Substitutions in a minibinder designed against UreE

The target is the bacterial urease accessory protein UreE.

Target sequence: MQKAFKIKSFVDLNKIKPFDTITLTYDDRYKRRILMKSDNGLEFLLDLQKTTELRTGNFIELDDGKLLQIIAAPEKLMKATSNNHLLVMKGAWHIGNRHLPCEIDIESLTLHYDHVIKEMLEKLGLVVEVIYQPFNPEGGAYGETRTSGHKH

Starting binder sequence: MSLDDENLSEEEKEKAQLIKAFLRIQARALRNQGIAGVKKPKGIEEVSEEHVEELMKRLKNSEAFKKMVGDFSPTREEVLEILREVFREPKR

Structure prediction before any mutation:
């Protein structure tokens, strides 16, 4: 069985031709040691030195030097919007207080669908819609990976 | 069963949306830079059965995605239609 011991990143992704891809949800992108299967069906053991965020656009390097490109799977998300930036800021604060991962933009907040959180955001005055797309939230304050954002 | 069937349950409609999003991501990757396992088509006329088969294989092999959609899957004709729709899109 092939093994992978490290994750690689590259400055110019257009010059990298991966051997294969691996499509993962957000919850599957924070791992240390786990059996995985690439999109073309190659089984391998991921065995990293420490639990690491498997970021979209980065690569898993197999022990023979072949690269698997990490791709974010589409997921059921919700996008909360407002032209009133204060409402977006308040929403972001409440989401952060619950330790939930979130994509933040000037007029929108994107996170995993949750009916309780949706109701809270609507009470703040945000308009919430369901969307189906890859989820790529920011890491921690210094780029560190969070492990528990979806469990809160 | 069609991904656009009006008689789908709400759960099935969600799964259909996830499958369409997955297939569009793969189809756009194929159009723009190619994907591993198949030759990149130069245009819609080169889109063939091997591209359909590769996309269906990728959908089937994703363990995490399978948890979200279960046994719900597209037909080969639906995968081909999505490929053609993507190849008809204006390039950026």
């Amino acid at each position: 069985m092939q093994k992978a011991f490290k994750i690689k990143s590259f400055v110019d992704l257009n010059k990298i031709k991966p051997f294969d891809t691996i499509t993962l949800t957000y919850d599957d992108r924070y791992k240390r040691r786990i059996l995985m299967k690439s999109d073309n069906g190659l089984e391998f053991l991921l065995d990293l030195q420490k639990t690491t965020e498997l970021r979209t656009g980065n690569f898993i390097e197999l022990d023979d030097g072949k690269l698997l490109q990490i791709i974010a799977a589409p997921e059921k998300l919700m996008k909360a919007t407002s032209n009133n930036h204060l409402l977006v800021m308040k929403g972001a604060w409440h989401i952060g207080n619950r330790h939930l991962p979130c994509e933040i933009d000037i007029e929108s907040l994107t996170l995993h669908y949750d009916h309780v959180i949706k109701e809270m955001l609507e009470k703040l005055g945000l308009v919430v819609e369901v969307i189906y797309q890859p989820f790529n939230p920011e890491g921690g304050a210094y780029g560190e990976t969070r492990t528990s954002g979806h469990k809160h | 069963m069609s991904l656009d069937d009006e008689n789908l349950s709400e759960e099935e409609k969600e799964k259909a949306q996830l499958i369409k999003a997955f297939l569009r991501i793969q189809a756009r990757a194929l159009r723009n830079q190619g994907i591993a396992g198949v030759k990149k088509p130069k245009g819609i006329e080169e889109v063939s059965e091997e591209h359909v088969e590769e996309l269906m294989k990728r959908l089937k092999n994703s363990e995490a995605f399978k948890k979200m959609v279960g046994d719900f899957s597209p037909t080969r004709e639906e995968v081909l239609e999505i490929l053609r729709e993507v190849f008809r899109e204006p390039k950026r």

All structures and binding effects described here were computed, not measured.

1. The substitution Ser62His, in a binder loop, came out behind the starting design in the prediction. Serine had only grazed the target's Thr23, whereas histidine lay against that strand residue and hydrogen-bonded to its backbone. These added contacts did not explain the setback, and the starting sequence remained the working design.

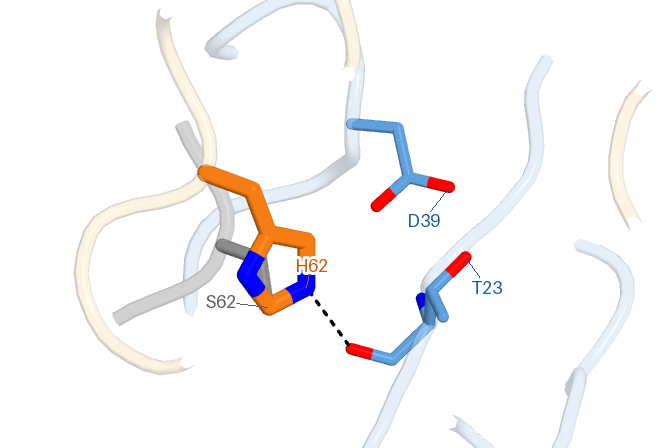
Ser62His beside target Thr23 and Asp39, with the old side chain in gray, the new one in orange and target residues in blue. These views use one predicted model apiece and draw its polar contacts as dashes; some don't hold up in repeat predictions, and the text doesn't count them.

2. Gln17Phe, in the binder's first helix, gave a poorer predicted binder and was set aside. Both side chains rested against target Tyr132, so the ring found no new partner. One inference is that a flexible, polar side chain suits this spot better than a rigid, hydrophobic one.

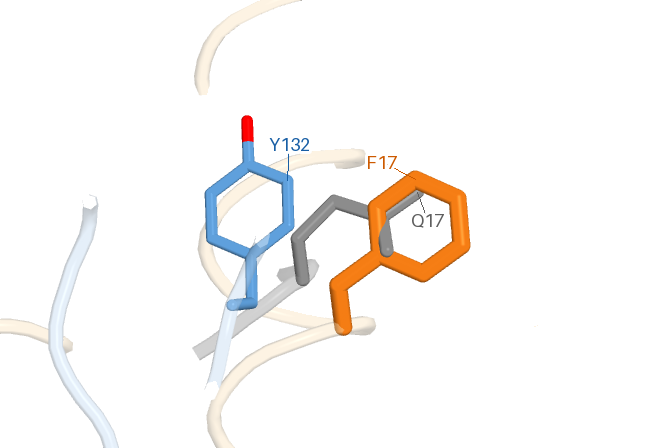
Gln17Phe next to target Tyr132.

3. Pairing Leu18Val in the first helix with Ala36Lys in a loop left the prediction about level, and neither was kept. Leucine had reached target Glu75 and Tyr132, while the shorter valine retained only Tyr132. Binder position 36 went from glancing contacts to a main-chain hydrogen bond with target Pro18, but binder Phe65 and Met68 lost their packing against target Pro74 and Thr25, respectively. Gains and losses may have cancelled.

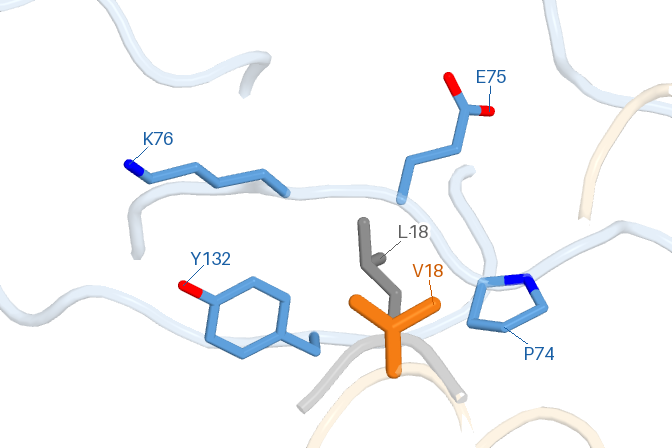
Leu18Val with target Pro74, Glu75, Lys76 and Tyr132.

4. With Glu54Leu, in the second helix, the variant came out ahead in the prediction and became the working design. Leucine, like glutamate, merely brushed target Asn40. The gains appeared elsewhere: the backbone of binder Ala36 hydrogen-bonded to Asn40, and binder Arg58 formed a salt bridge with target Asp39. Removing a negative charge near this acidic part of the target may have helped, perhaps by freeing the arginine one helical turn away.

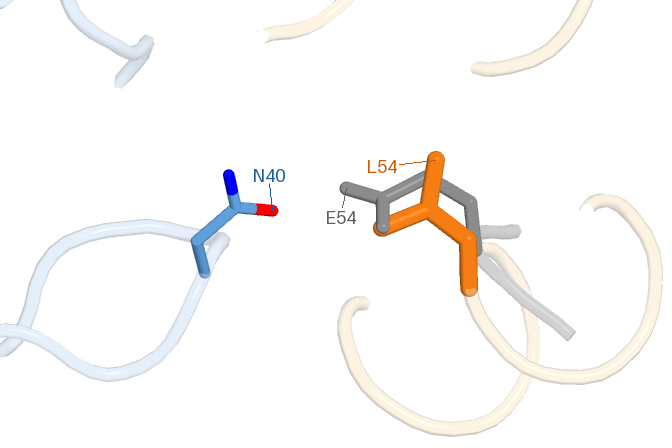
Glu54Leu beside target Asn40.

5. Leu54Met and Arg58Lys, both in the second helix, together made no clear difference to predicted binding and were not adopted. Methionine stayed at the fringe of target Asn40. Lysine preserved arginine's salt bridge to target Asp20, hydrogen bond to Thr21 and packing against Asp39, but lacked its salt bridge to Asp39 and hydrogen bond to Asn40. Possibly in compensation, binder Ile35 settled against target Asp20, while binder Ala36 switched its backbone hydrogen bond from target Asn40 to Pro18.

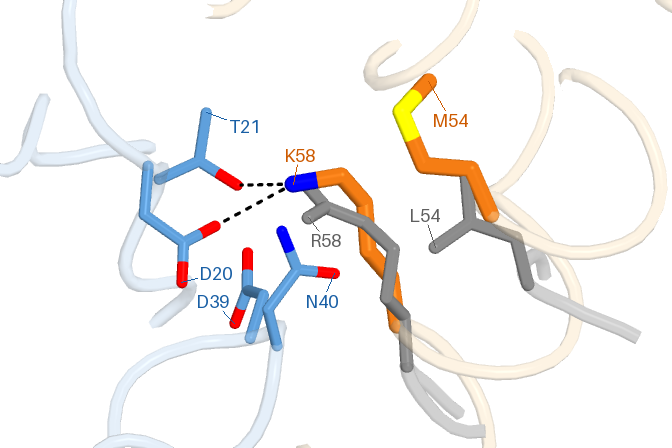
Leu54Met and Arg58Lys with target Asp20, Thr21, Asp39 and Asn40.

6. Phe65Met, in the third helix, produced a better predicted binder and joined Leu54 in the working design. Both residues lay against Pro74 in a target loop, and the hydrogen bond to the backbone of target Asn40 passed from binder Lys57 to Asn61. Methionine is nonpolar but more flexible than phenylalanine, so it may have fitted the proline more comfortably, although the contacts alone did not establish this.

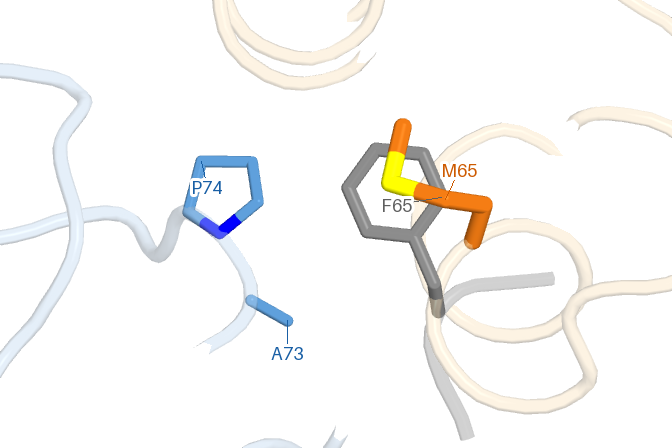
Phe65Met beside target Ala73 and Pro74.

7. The second-helix variant Arg58Asn was predicted to bind about as well as the working design, which kept its arginine. Asparagine still leaned on target Asp39 but gave up the salt bridges and hydrogen bonds, and binder Asn61 lost its bond to the Asp39 backbone. Other binder residues may have made up the difference: Gln26 moved its hydrogen bonding from target Thr23 to Thr21 and Asp39, and Gln33 reached the backbone of target Leu13.

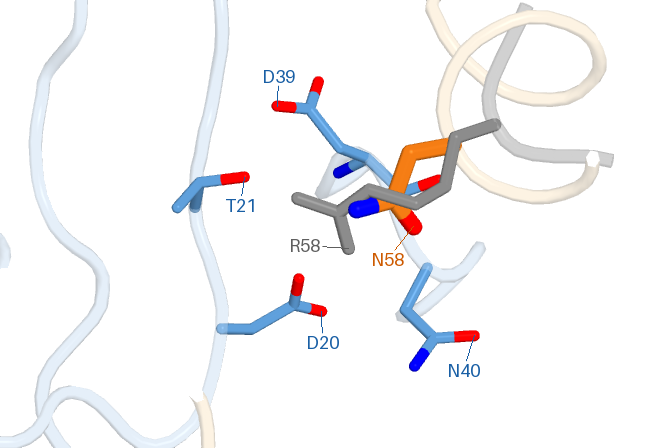
Arg58Asn with target Asp20, Thr21, Asp39 and Asn40.

8. Asn61Arg, also in the second helix, came out neither ahead nor behind in the prediction, so Asn61 stayed. Asparagine had hydrogen-bonded to the target backbone at Asp39 and Asn40. Arginine kept only the Asn40 bond but also rested against that residue, apparently an even exchange.

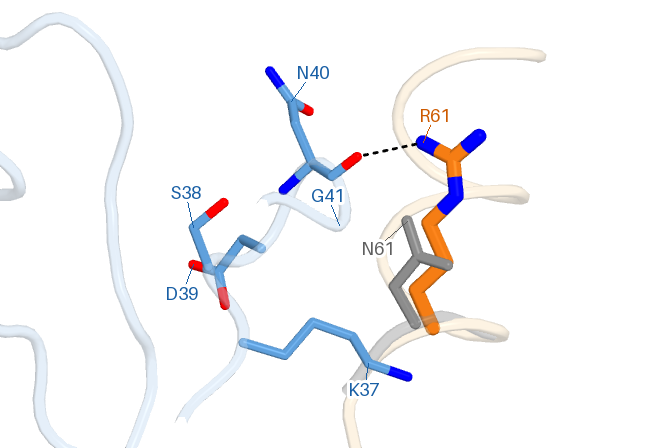
Asn61Arg alongside the target stretch from Lys37 to Gly41.

9. Met65Tyr put the variant behind in the prediction, and methionine was retained in the third helix. Tyrosine maintained the contact with target Pro74 and added a hydrogen bond to its backbone, but binder Leu18 lost its own contact with that proline. Taken with the phenylalanine result, this suggested that an aromatic ring fits here less well than a slender, flexible chain, even when it brings a hydrogen bond.

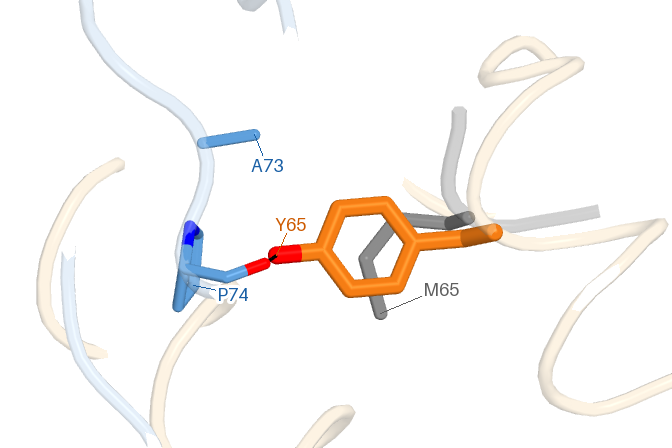
Met65Tyr beside target Ala73 and Pro74.

10. Combining Glu14Tyr in the first helix with Arg58Gln in the second left predicted binding essentially unchanged, and the working design stood. Tyrosine stayed against target Tyr132 but lost glutamate's packing and salt bridge with target Lys76. Glutamine kept only the packing against target Asp39. As with Arg58Asn, binder Gln26 turned from target Thr23 to Thr21 and Asp39, which may have softened the losses.

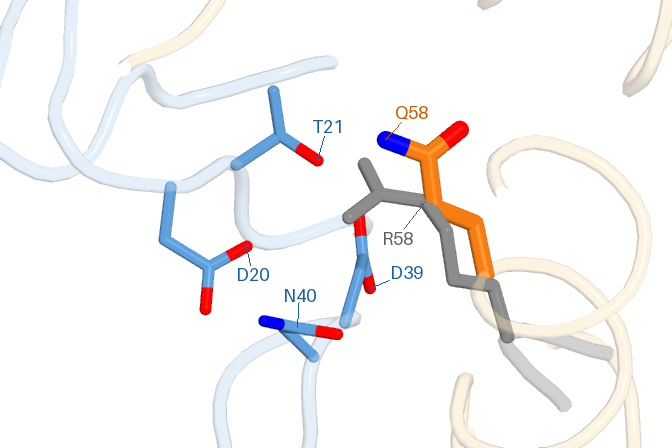
Arg58Gln with target Asp20, Thr21, Asp39 and Asn40.

11. Glu63Asn and Met65Glu, made together in the third helix, yielded a poorer predicted binder and were dropped. Position 63 lost a faint contact with target Lys37, and position 65 no longer held target Pro74. A charged carboxylate is a poor match for proline's nonpolar ring, making Met65Glu a plausible cause, but neither substitution was tested alone.

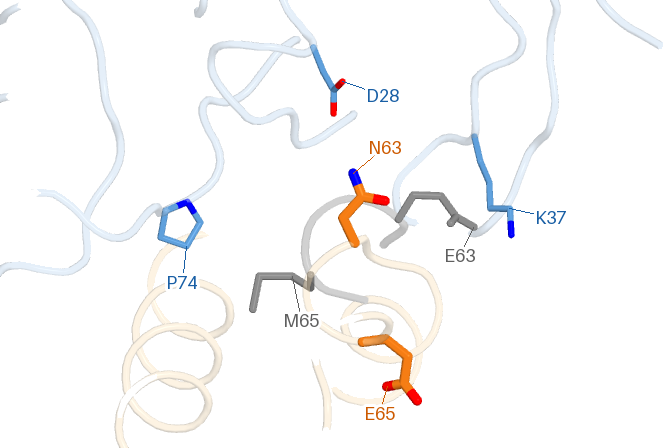
Glu63Asn and Met65Glu with target Asp28, Lys37 and Pro74.

12. After Gln33Glu, in the first helix, the prediction was much the same, and the substitution was not carried forward. Glutamine had hydrogen-bonded to target Gln69, whereas glutamate found no lasting partner. Binder Gln26 also lost its bond to target Thr23, while binder Ala21 gained contact with target Tyr132. The lost bonds may have been worth little, or the new packing may have offset them.

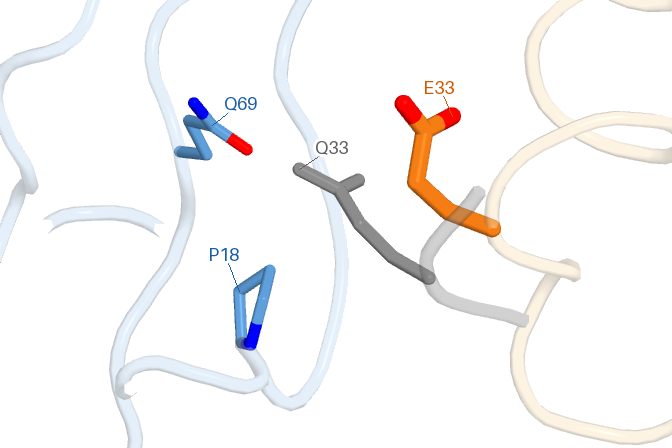
Gln33Glu near target Pro18 and Gln69.

13. Ile25Asn, in the same helix, roughly tied with the working design in the prediction and did not replace it. Isoleucine had sat against target Pro74 and Pro134, while the polar asparagine only skimmed Pro134. Hydrogen bonds from binder Gln26 to target Thr23 and from binder Asn61 to target Asn40 also disappeared. The contacts did not explain why these losses were tolerated.

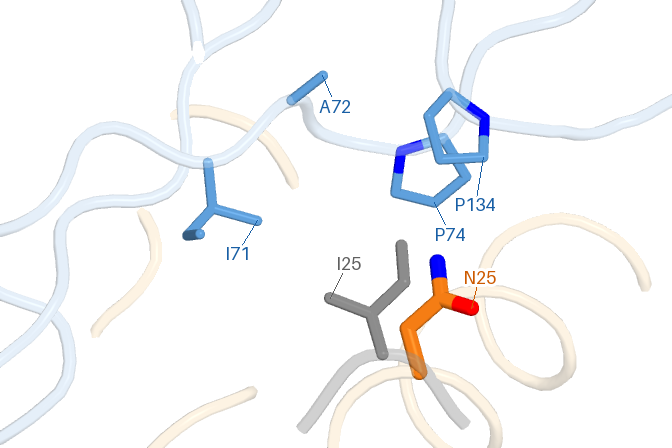
Ile25Asn with target Ile71, Ala72, Pro74 and Pro134.

14. A variant carrying Ile25Phe in the first helix and Lys67Tyr in the third came out behind in the prediction and was discarded. Phenylalanine reached target Pro134 but not Pro74, and tyrosine lost lysine's slight contact with target Asp28. Binder Leu18 also left Pro74, and binder Gln26 and Asn61 lost hydrogen bonds, although binder Met68 gained packing against target Thr25. Either a bulky ring or the removal of a positive charge near an aspartate could have been responsible.

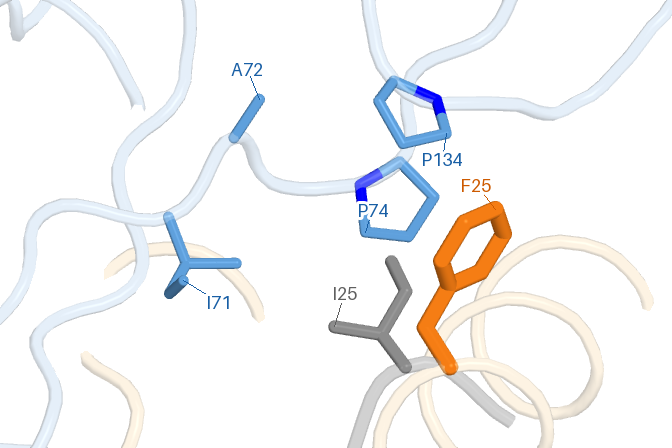
Ile25Phe among target Ile71, Ala72, Pro74 and Pro134.

15. Ile25Tyr on its own was neither a better nor a poorer predicted binder, so isoleucine remained. Like phenylalanine, tyrosine kept target Pro134 while both it and binder Leu18 lacked contact with Pro74. Binder Phe22 and Gln26 let go of target Thr23, but binder Ala21, Asn61 and Met68 gained packing against target Tyr132, Lys37 and Thr25, respectively. A ring could evidently be accommodated here, which cautioned against blaming the previous result on Phe25 alone.

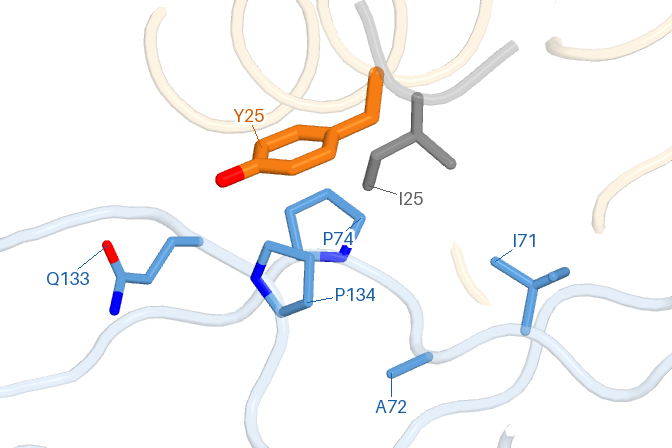
Ile25Tyr with target Ile71, Ala72, Pro74, Gln133 and Pro134.

16. Ala29Val in the first helix and Ile44Pro in a loop together came out ahead in the prediction, and both entered the working design. Alanine had made no stable contact, whereas the larger valine lightly touched target Pro18, Thr21, Gln69 and Ile71. Position 44 had no lasting target contact before or after. Valine may have filled a small gap and proline may have stiffened the loop, but their effects were not separated. Binder Gln26 and Gln33 also rearranged as they had with Arg58Asn, where no predicted gain followed, and binder Arg58 and Asn61 lost their polar links to target Asp39.

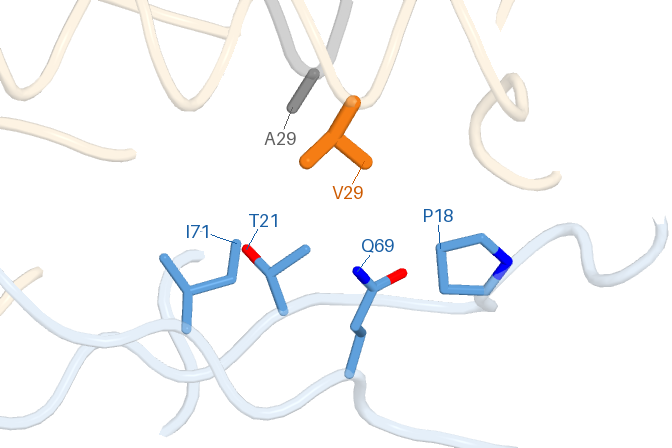
Ala29Val with target Pro18, Thr21, Gln69 and Ile71.

17. Arg58Leu, in the second helix, left the prediction about where it was and was not kept. Leucine lay against target Asp39 and Asn40 but could not reproduce arginine's salt bridge to Asp20 or its hydrogen bonds to Thr21 and Asn40. Every residue tried here retained packing against Asp39, and the positive charge appeared dispensable.

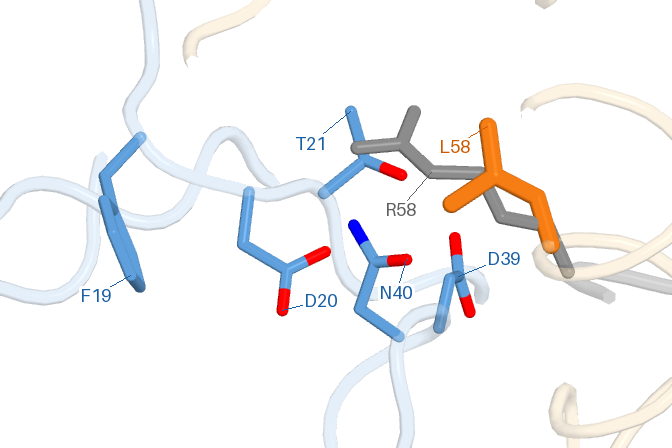
Arg58Leu with target Phe19, Asp20, Thr21, Asp39 and Asn40.

The best design overall was variant 16, which carried Ala29Val, Ile44Pro, Glu54Leu and Phe65Met. It was a far better predicted binder than the starting design, and its interface was modelled with confidence.

Final binder sequence: MSLDDENLSEEEKEKAQLIKAFLRIQARVLRNQGIAGVKKPKGPEEVSEEHVELLMKRLKNSEAMKKMVGDFSPTREEVLEILREVFREPKR

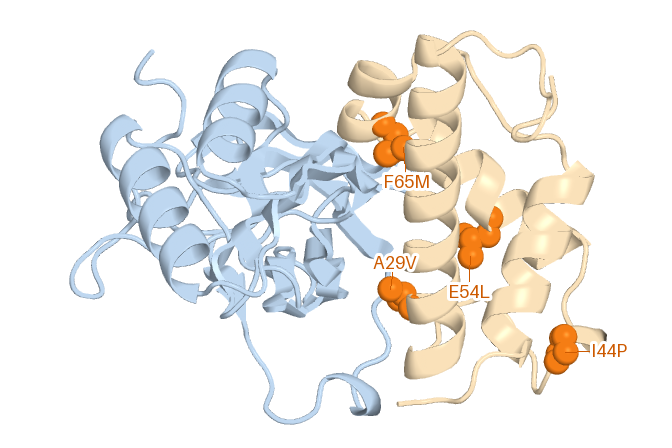
The whole final complex, with the target in pale blue, the binder in pale orange and side chains that differ from the start as orange spheres.

The predictions favored a binder that covered the target's Pro74, Tyr132 and Pro134 with mostly nonpolar side chains. Binder Leu18, Ala21, Phe22 and Met65 gathered around Pro74, Ile25 met Pro134, and Glu14 and Gln17 joined Leu18 against Tyr132. A more polar region involved binder Gln26, Arg58 and Asn61, which between them engaged target Asp20, Thr21, Asp39 and Asn40, while binder Gln33 and Ala36 bonded to the target backbone from Leu13 to Pro18.

Within the binder, the predictions favored flexible, nonpolar methionine at position 65, glutamine over phenylalanine at 17, small serine over histidine at 62, an uncharged residue such as leucine at 54, and valine at 29 together with proline at 44. Positions 25 and 58 accepted very different side chains without a predicted gain. The choices to avoid, by the same predictions, were aromatic rings at 65, glutamate at 54, and the pairs Glu63Asn with Met65Glu and Ile25Phe with Lys67Tyr. On this surface, an extra hydrogen bond or salt bridge was not by itself a reliable sign of better predicted binding.